This post follows a nanobody (VHH) as it is mutated against a DUF3791 domain-containing protein from Lentisphaerota, a small and largely helical target. Every structure and verdict here is computed, by comparing a structure prediction model's view of each interface; nothing is measured, so real binding remains unknown.

The target sequence: MTQEEKKLAFISFCVEEYKTRIGAEGGKVMDFFRRNGVLDYLLENYEVLHSFGANEIIKDIECFLRNRNKSL

The starting nanobody: QVKLQESGGGLVQPGGSLRLSCASSVPLSDFNIMGWYRQAPGKQRELVAGILRLGSTAYADSVKGRFTISRDDAKNTVFLQMNSLTTEDTAVYYCNAIALWGGGTYSYWGQGTQVTVSS

The predicted pose of the binder on its target:
Amino acid sequence: MTQEEKKLAFISFCVEEYKTRIGAEGGKVMDFFRRNGVLDYLLENYEVLHSFGANEIIKDIECFLRNRNKSL
Amino acid sequence: QVKLQESGGGLVQPGGSLRLSCASSVPLSDFNIMGWYRQAPGKQRELVAGILRLGSTAYADSVKGRFTISRDDAKNTVFLQMNSLTTEDTAVYYCNAIALWGGGTYSYWGQGTQVTVSS
């Protein structure tokens, strides 16, 4: 897989894990992440973030969002 | 403003150990992600180890079981304990930290410390 394909797969993974955590629709989660800077955060830090497990990533995203007073 | 300073590099024989330090000019709690990267001659810089604000750690496959990242918030310092070193670990090691402020992401790098593993 190309580096871009790996990054997109990582994003999809994070959206699905977050969707499962809050019981939301995947398309709604993707748009929420895009609008609130989560996608950029994940892409910019792909190299380090993709090495952590699912639970740790979702907690990190939740921390990111709480720091910005954002919720779905 | 934010400054990261690496130390602890040097020359070591294969099988030896080194401990790198990364001192921060600000509290480590200001960072969401901290990590160690390395760059060998003729190669791209690669992640070695990362640590999140909440304490979770991750490692490159090539260093798992040999390297340990840790942090001491009281000393504003992140460490990399490197054991069972091989010549493949020869590189400049860089400390990196990621801060989240005002909706932005800010990346900070140290100047690097040389690690040379040679018999």
């Amino acid at each position: 897989m190309t580096q871009e394909e790996k990054k997109l797969a990582f994003i999809s993974f994070c959206v699905e894990e977050y969707k499962t955590r809050i019981g939301a629709e995947g398309g709604k989660v993707m748009d929420f992440f895009r609008r609130n800077g989560v996608l950029d955060y994940l892409l910019e830090n792909y190299e380090v973030l993709h090495s952590f497990g699912a639970n740790e990533i979702i907690k990190d995203i939740e921390c990111f969002l709480r720091n910005r007073n954002k919720s779905l | 403003q934010v400054k990261l300073q690496e130390s602890g590099g040097g020359l070591v024989q294969p099988g030896g150990s080194l401990r790198l330090s990364c001192a921060s000019s600000v509290p480590l709690s200001d960072f969401n992600i901290m990590g160690w990267y390395r760059q060998a001659p003729g190669k791209q810089r690669e992640l070695v180890a990362g640590i999140l604000r909440l304490g979770s750690t991750a490692y490159a496959d090539s260093v798992k079981g040999r390297f340990t990242i840790s942090r001491d918030d009281a000393k504003n310092t992140v460490f990399l304990q490197m054991n069972s070193l091989t010549t493949e670990d020869t590189a400049v090691y860089y400390c990196n930290a990621i801060a989240l402020w005002g909706g932005g992401t800010y990346s900070y790098w140290g100047q690097g410390t040389q690690v040379t593993v040679s018999s």

Residues are numbered sequentially along each chain. The site on the target is a helical surface with a greasy centre, made of Tyr41, Val48, Leu49 and Phe64, with Phe52 in a neighbouring loop. Around it lie polar and charged residues: Asn45, Glu47, Glu56, Lys59, Asp60, Asn67 and Arg68. The starting nanobody meets the centre with Ile33 in CDR1, Leu52 and Ala58 in CDR2, and Ile98 and Leu100 in CDR3. Its Ser56 hydrogen-bonds to the target's Glu56.

Each design is compared with the parent sequence, meaning the best one so far. Mutations carry forward only when the prediction improves.

Q: My supervisor asked me to check this one: is the Ser56→Gly version a better binder than the parent sequence? Ser56, in CDR2, rests against the target's Phe52 and Glu56 and hydrogen-bonds to Glu56.

A: No, they're predicted to be on par, so the parent sequence stays. Gly56 has no side chain and only grazes those two residues. Elsewhere, Leu52 now reaches the target's Glu56 and Thr105 hydrogen-bonds to its Glu44, which may offset the loss.

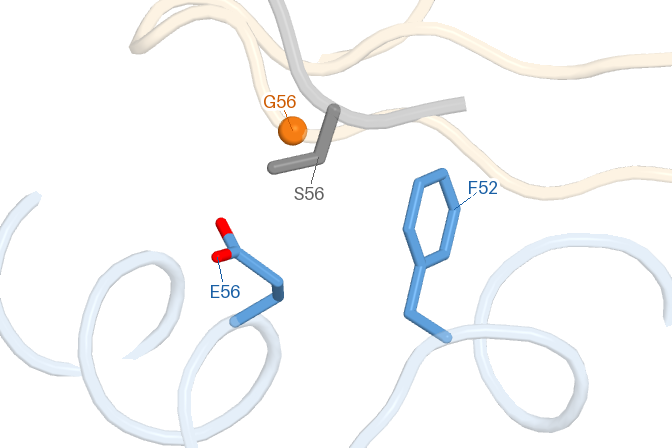
Ser56→Gly beside the target's Phe52 and Glu56, with the old side chain in gray, the new residue in orange and the target in blue. Dashes in these pictures mark polar contacts in a single prediction; the text counts only contacts that most of the models share.

Q: Is Gly50→Leu + Thr57→Leu + Gly103→Trp an upgrade? Gly50 lightly touches the target's Val48 and Phe52, Thr57 brushes Phe52, and Gly103 in CDR3 brushes Arg68.

A: No, a large downgrade by prediction, and the parent sequence is kept. The model no longer settles on a reliable placement, so there are no new contacts to read. Three bulkier side chains arriving together may crowd the interface, but this design can't say which one matters.

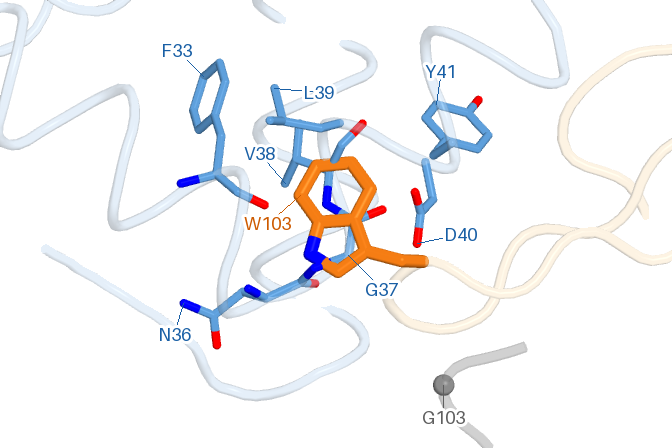
Gly103→Trp laid onto the earlier design's pose, near the target's Asn36, Gly37, Leu39 and Tyr41.

Q: Can you help me understand how Leu54→Ser affects recognition of the target? Leu54, in CDR2, makes only slight contact with the target's Lys59.

A: Recognition is predicted to improve, and Ser54 joins the parent sequence. Serine makes no lasting contact with the target. The likely reason is that leucine was gaining little there, and a small polar side chain is more at ease near water and a charged lysine.

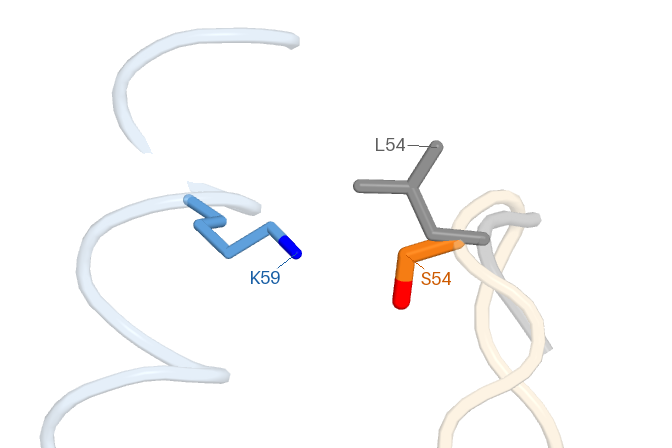
Leu54→Ser near the target's Lys59.

Q: True or false: relative to the parent sequence, Gly102→Val favors binding to the target? Gly102, in CDR3, has no lasting contact with the target.

A: False; it is predicted to disfavor binding, and glycine stays. Val102 finds no lasting contact either, so the contacts don't explain the drop. One possibility is that valine, being bulkier and less flexible than glycine, disturbs the loop itself.

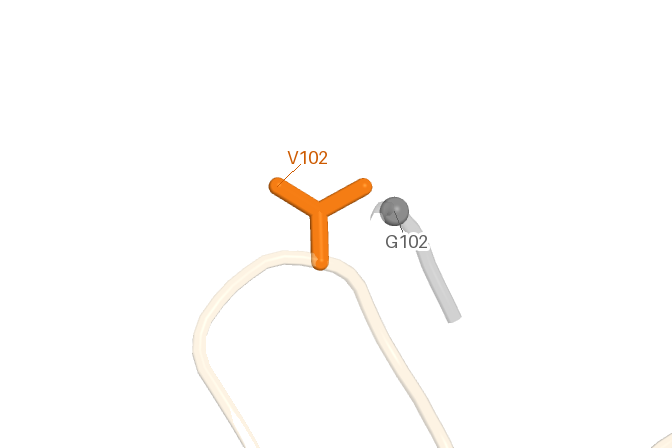
Gly102→Val in CDR3, with no target residue close enough to be drawn.

Q: Does Thr57→Phe + Leu100→Met make a better binder than the parent sequence? Thr57 brushes the target's Phe52, while Leu100 sits against Tyr41 and Phe64.

A: No, a much poorer one by prediction, and neither mutation is kept. Yet Phe57 still brushes Phe52, Met100 still covers Tyr41 and Phe64, and Thr105 even gains a hydrogen bond to the target's Glu44. The contacts give no explanation, and the two mutations can't be separated.

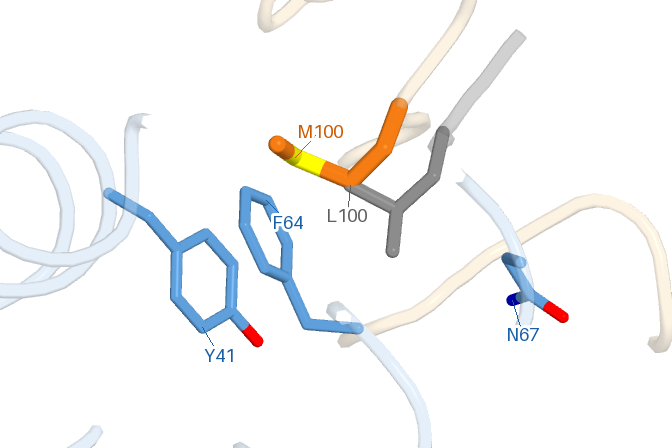
Leu100→Met near the target's Tyr41, Phe64 and Asn67.

Q: Is Ile33→Leu + Gly50→Asp an upgrade? Ile33 nestles among the target's Tyr41, Asn45, Val48 and Leu49, and Gly50 lightly touches Val48 and Phe52.

A: No, a large predicted downgrade; the parent sequence is unchanged. The predicted placement becomes unreliable. A charged aspartate facing greasy Val48 and Phe52 is a plausible problem, though the altered shape at position 33 could contribute too.

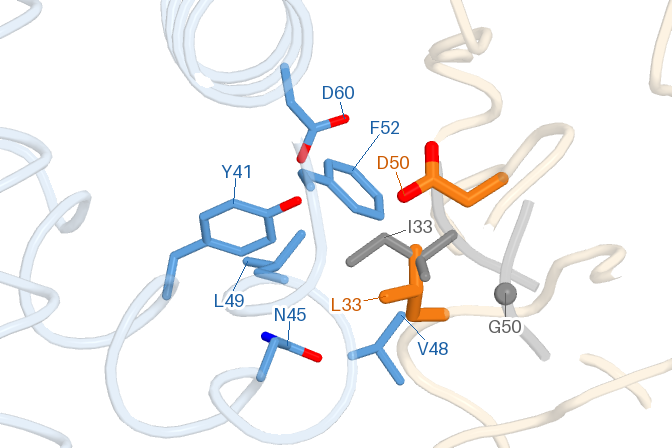
Ile33→Leu and Gly50→Asp near the target's Tyr41, Val48, Leu49 and Phe52.

Q: What does Gly50→Leu + Gly103→Ile do to recognition of the target? Gly50 still lightly touches Val48 and Phe52, and the backbone of Gly103 hydrogen-bonds to the target's Arg68.

A: Recognition is predicted to suffer badly, so both glycines remain. Again there is no dependable placement to interpret. Added bulk at one or both tight spots is a reasonable suspicion, but the pair doesn't reveal which.

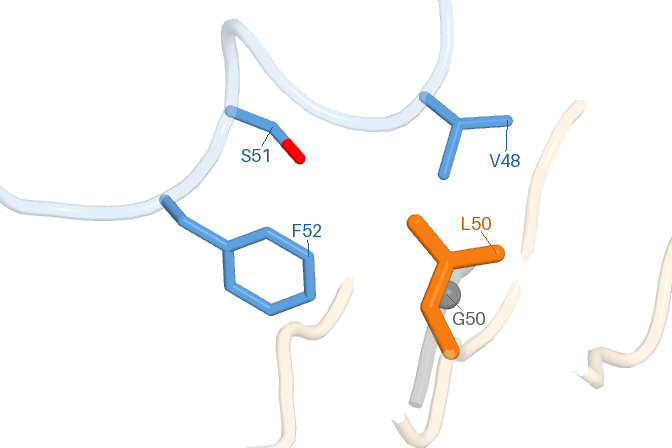
Gly50→Leu near the target's Val48, Ser51 and Phe52.

Q: True or false: Ile98→Val + Leu100→Val favors binding relative to the parent sequence? Ile98 sits against the target's Asn45, and Leu100 against Tyr41 and Phe64.

A: True, by prediction, and both valines carry forward. Val98 keeps Asn45; Val100 keeps Tyr41 and Phe64 and adds Arg68. Leu52 also reaches the target's Glu56. Slightly smaller greasy side chains may let CDR3 sit more comfortably, though the credit is shared.

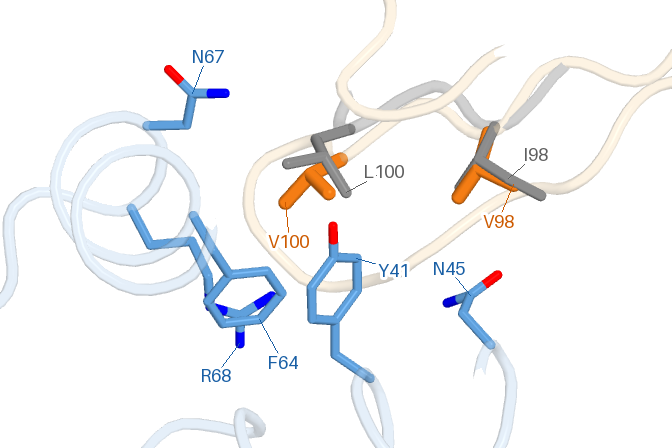
Ile98→Val and Leu100→Val near the target's Tyr41, Asn45, Phe64 and Arg68.

Q: A colleague wants to know whether Leu52→Phe + Thr105→Gly beats the parent sequence. Leu52 lies against the target's Phe52, Glu56 and Asp60, and Thr105 against Tyr41.

A: No, it's predicted to be a much poorer binder, and the parent sequence stands. The model finds no trustworthy placement. Phenylalanine may be too large for leucine's place, and glycine gives up a side chain facing Tyr41; either could be responsible.

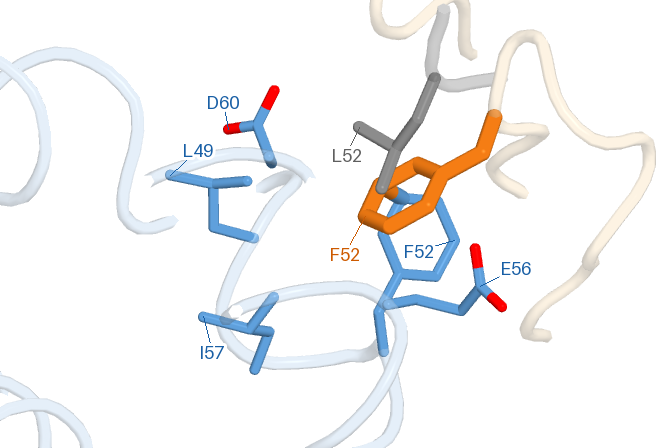
Leu52→Phe near the target's Leu49, Phe52, Glu56 and Asp60.

Q: Is Ile33→Gln + Leu52→Gly an upgrade? Ile33 covers Tyr41, Asn45, Val48 and Leu49 on the target, and Leu52 covers Phe52, Glu56 and Asp60.

A: No, a predicted downgrade, and neither is kept. Gln33 hydrogen-bonds to Tyr41 and Asp60 and touches Val48, Leu49 and Phe52, while Asn32 gains hydrogen bonds to Tyr41 and Asp60. Gly52 merely grazes Phe52 and Glu56, and Ala58 loses Ser51. The new polar contacts probably don't repay the lost greasy ones.

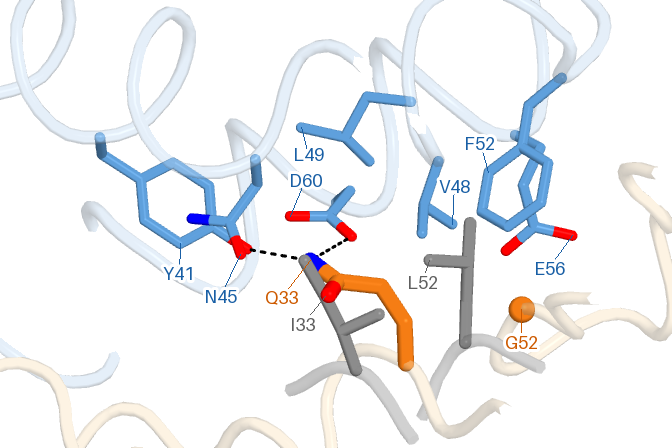
Ile33→Gln and Leu52→Gly near the target's Tyr41, Val48, Phe52 and Asp60.

Q: How does Leu52→Glu + Ala58→Asn change recognition of the target? Leu52 makes the contacts just described, and Ala58 rests on the target's Ser51 and Phe52.

A: Recognition is predicted to suffer badly, and the parent sequence stays. No reliable placement emerges. Glutamate would bring negative charge close to the target's Glu56 and Asp60, a likely source of repulsion, but asparagine's share is unknown.

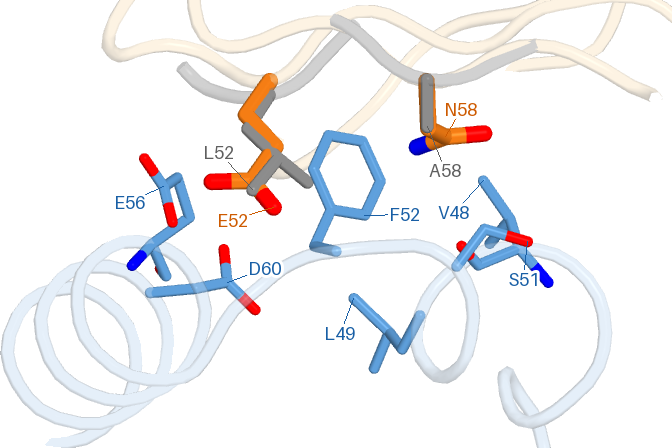
Leu52→Glu and Ala58→Asn laid onto the earlier design's pose, near the target's Phe52, Glu56 and Asp60.

Q: True or false: Ser56→Ile + Val100→Tyr favors binding relative to the parent sequence? Ser56 touches the target's Phe52 and Glu56, and Val100 touches Tyr41, Phe64 and Arg68.

A: False; it is predicted to disfavor binding strongly, and both mutations are dropped. The placement is lost once more. Tyrosine is far larger than valine and may not fit, though isoleucine at position 56 can't be cleared.

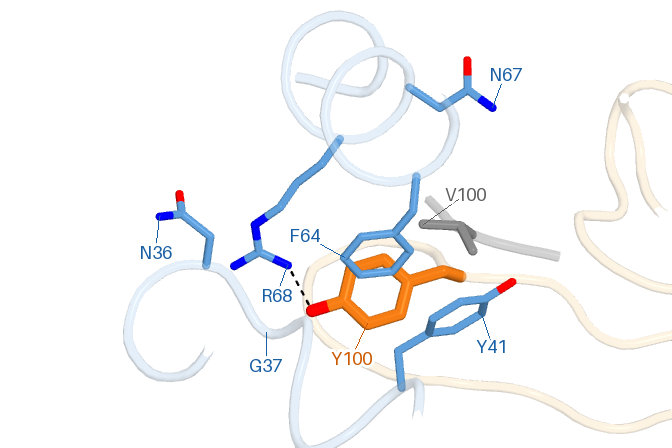
Val100→Tyr near the target's Tyr41, Phe64, Asn67 and Arg68.

Q: Would Ser54→Ile + Trp101→Ser give a better binder than the parent sequence? Ser54 has no lasting contact with the target, and Trp101 only brushes Arg68.

A: Yes, it's the better binder by prediction, and both are kept. Ile54 now lies against Glu56 and Lys59, the backbone of Ser101 hydrogen-bonds to Arg68, and Val100 reaches Asn67. Leu52 loses Glu56 and Ala58 loses Ser51. The new contacts plausibly outweigh those losses, with no way to split the credit.

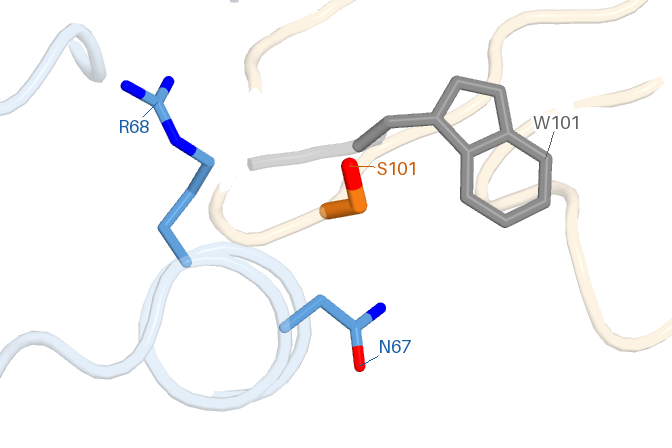
Trp101→Ser near the target's Asn67 and Arg68.

Q: Is Thr57→Ile + Gly102→Val + Thr105→Val an upgrade? Thr57 brushes Phe52 on the target, Gly102 brushes Asn67 and Arg68, and Thr105 brushes Tyr41, Phe64 and Arg68.

A: Yes, a predicted upgrade, and all three carry forward. Ile57 still only brushes Phe52. Val102 lies against Asn69 and shares a backbone-to-backbone hydrogen bond with Asn67, while Val105 settles on Phe64. Leu52 adds Leu49 and Ile54 adds Asp60. More greasy surface facing Phe64 probably helps. Val102, unfavorable alone earlier, now sits in a changed CDR3.

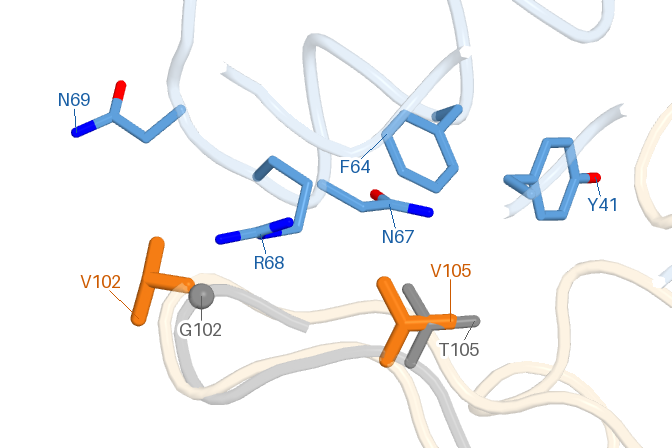
Gly102→Val and Thr105→Val near the target's Phe64, Asn67, Arg68 and Asn69.

Q: I'm curious what Ala58→Trp + Val100→Leu does to recognition. Ala58 rests on the target's Phe52, and Val100 on Phe64, Asn67 and Arg68.

A: Recognition is predicted to suffer badly, so alanine and valine stay. Trp58 touches Ser51 and Phe52 and hydrogen-bonds to Ser51; Leu100 touches Gly37, Tyr41 and Phe64. But Asn32 and Val102 both lose their hydrogen bonds to Asn67, and Leu52 loses Leu49. The larger side chains may shift the interface, whichever is to blame.

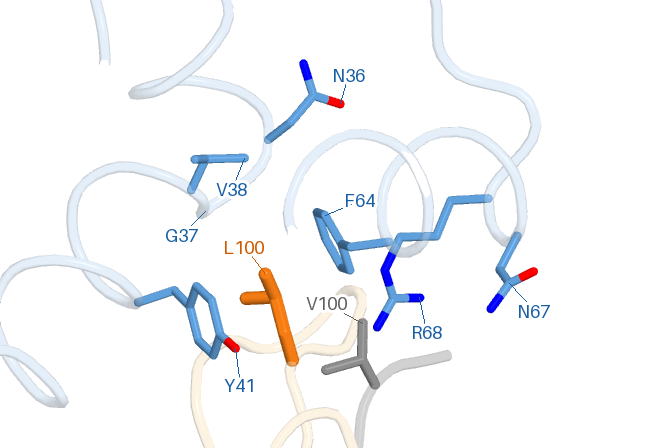
Val100→Leu near the target's Gly37, Tyr41, Phe64 and Asn67.

Q: True or false: Ile33→Asn + Val102→Ala favors binding relative to the parent sequence? Ile33 covers Tyr41, Asn45, Val48 and Leu49 on the target; Val102 touches Asn69 and hydrogen-bonds through its backbone to the backbone of Asn67.

A: False; it is predicted to disfavor binding strongly, and neither is kept. Asn33 hydrogen-bonds to Asn45 but gives up the greasy contacts. Ala102 keeps the backbone bond and loses Asn69. A polar side chain is probably a poor match for Val48 and Leu49, though alanine may add to the harm.

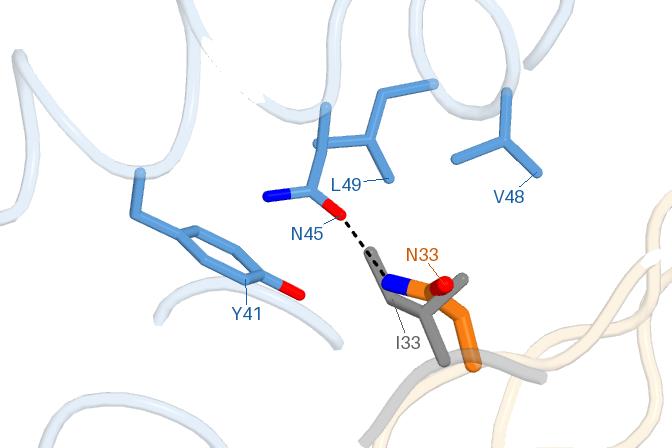
Ile33→Asn near the target's Tyr41, Asn45, Val48 and Leu49.

Q: And Ile33→Val by itself: is that version a better binder than the parent sequence? Ile33 has the same four target neighbours as before.

A: No, it's predicted to be a poorer binder, and isoleucine stays. Val33 keeps Tyr41 and Val48 but loses Asn45 and Leu49. Valine is one carbon shorter, which likely leaves the spot less well filled.

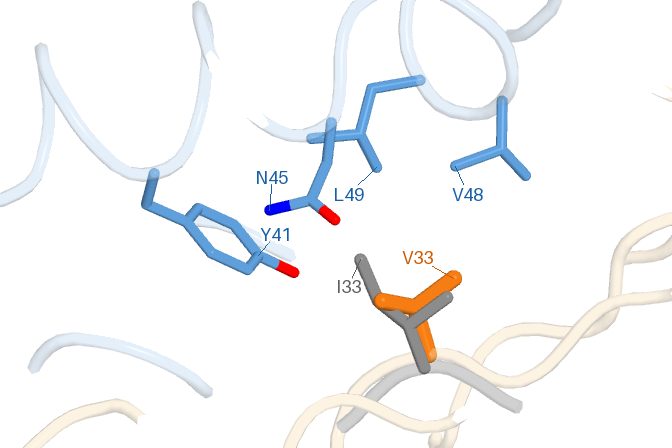
Ile33→Val near the target's Tyr41, Asn45, Val48 and Leu49.

The best design overall is therefore the one carrying Thr57→Ile + Gly102→Val + Thr105→Val on top of the earlier gains. It is predicted to be far better than the starting nanobody, with a confidently modelled interface.

The final sequence: QVKLQESGGGLVQPGGSLRLSCASSVPLSDFNIMGWYRQAPGKQRELVAGILRIGSIAYADSVKGRFTISRDDAKNTVFLQMNSLTTEDTAVYYCNAVAVSVGGVYSYWGQGTQVTVSS

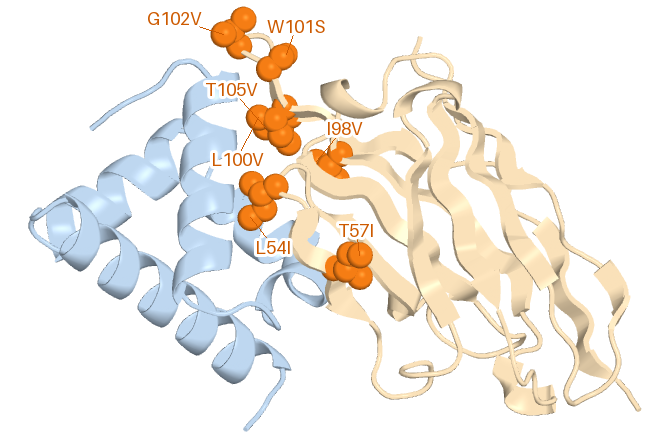
The whole final complex, with the target in pale blue, the binder in pale orange and the side chains that differ from the start as orange spheres.

So what does this target want from a binder? The predictions favor a snug, greasy core with well-placed polar contacts at its edge. At binder position 33, isoleucine suits the target's Tyr41, Val48 and Leu49; valine alone is worse, and leucine, glutamine and asparagine all appear in losing designs. At position 52, leucine is the safe choice, since phenylalanine, glycine and glutamate each feature in losing combinations.

In CDR3, valines at 98, 100, 102 and 105 belong to the best design, facing Tyr41, Phe64 and the Asn67 to Asn69 stretch. Their benefits come from combinations, and Val102 depends on its surroundings. Backbone hydrogen bonds from 101 and 102 to Arg68 and Asn67 look worth preserving. At position 54, serine improves on leucine, and isoleucine later joins a winning pair by touching Glu56 and Lys59.

The predictions advise caution with bulk or charge at Gly50, bulk at Gly103, and large or polar replacements for Ala58, although none of these was tested alone. Position 56 tolerates glycine. Above all, a new hydrogen bond seems a poor trade for a well-filled greasy contact.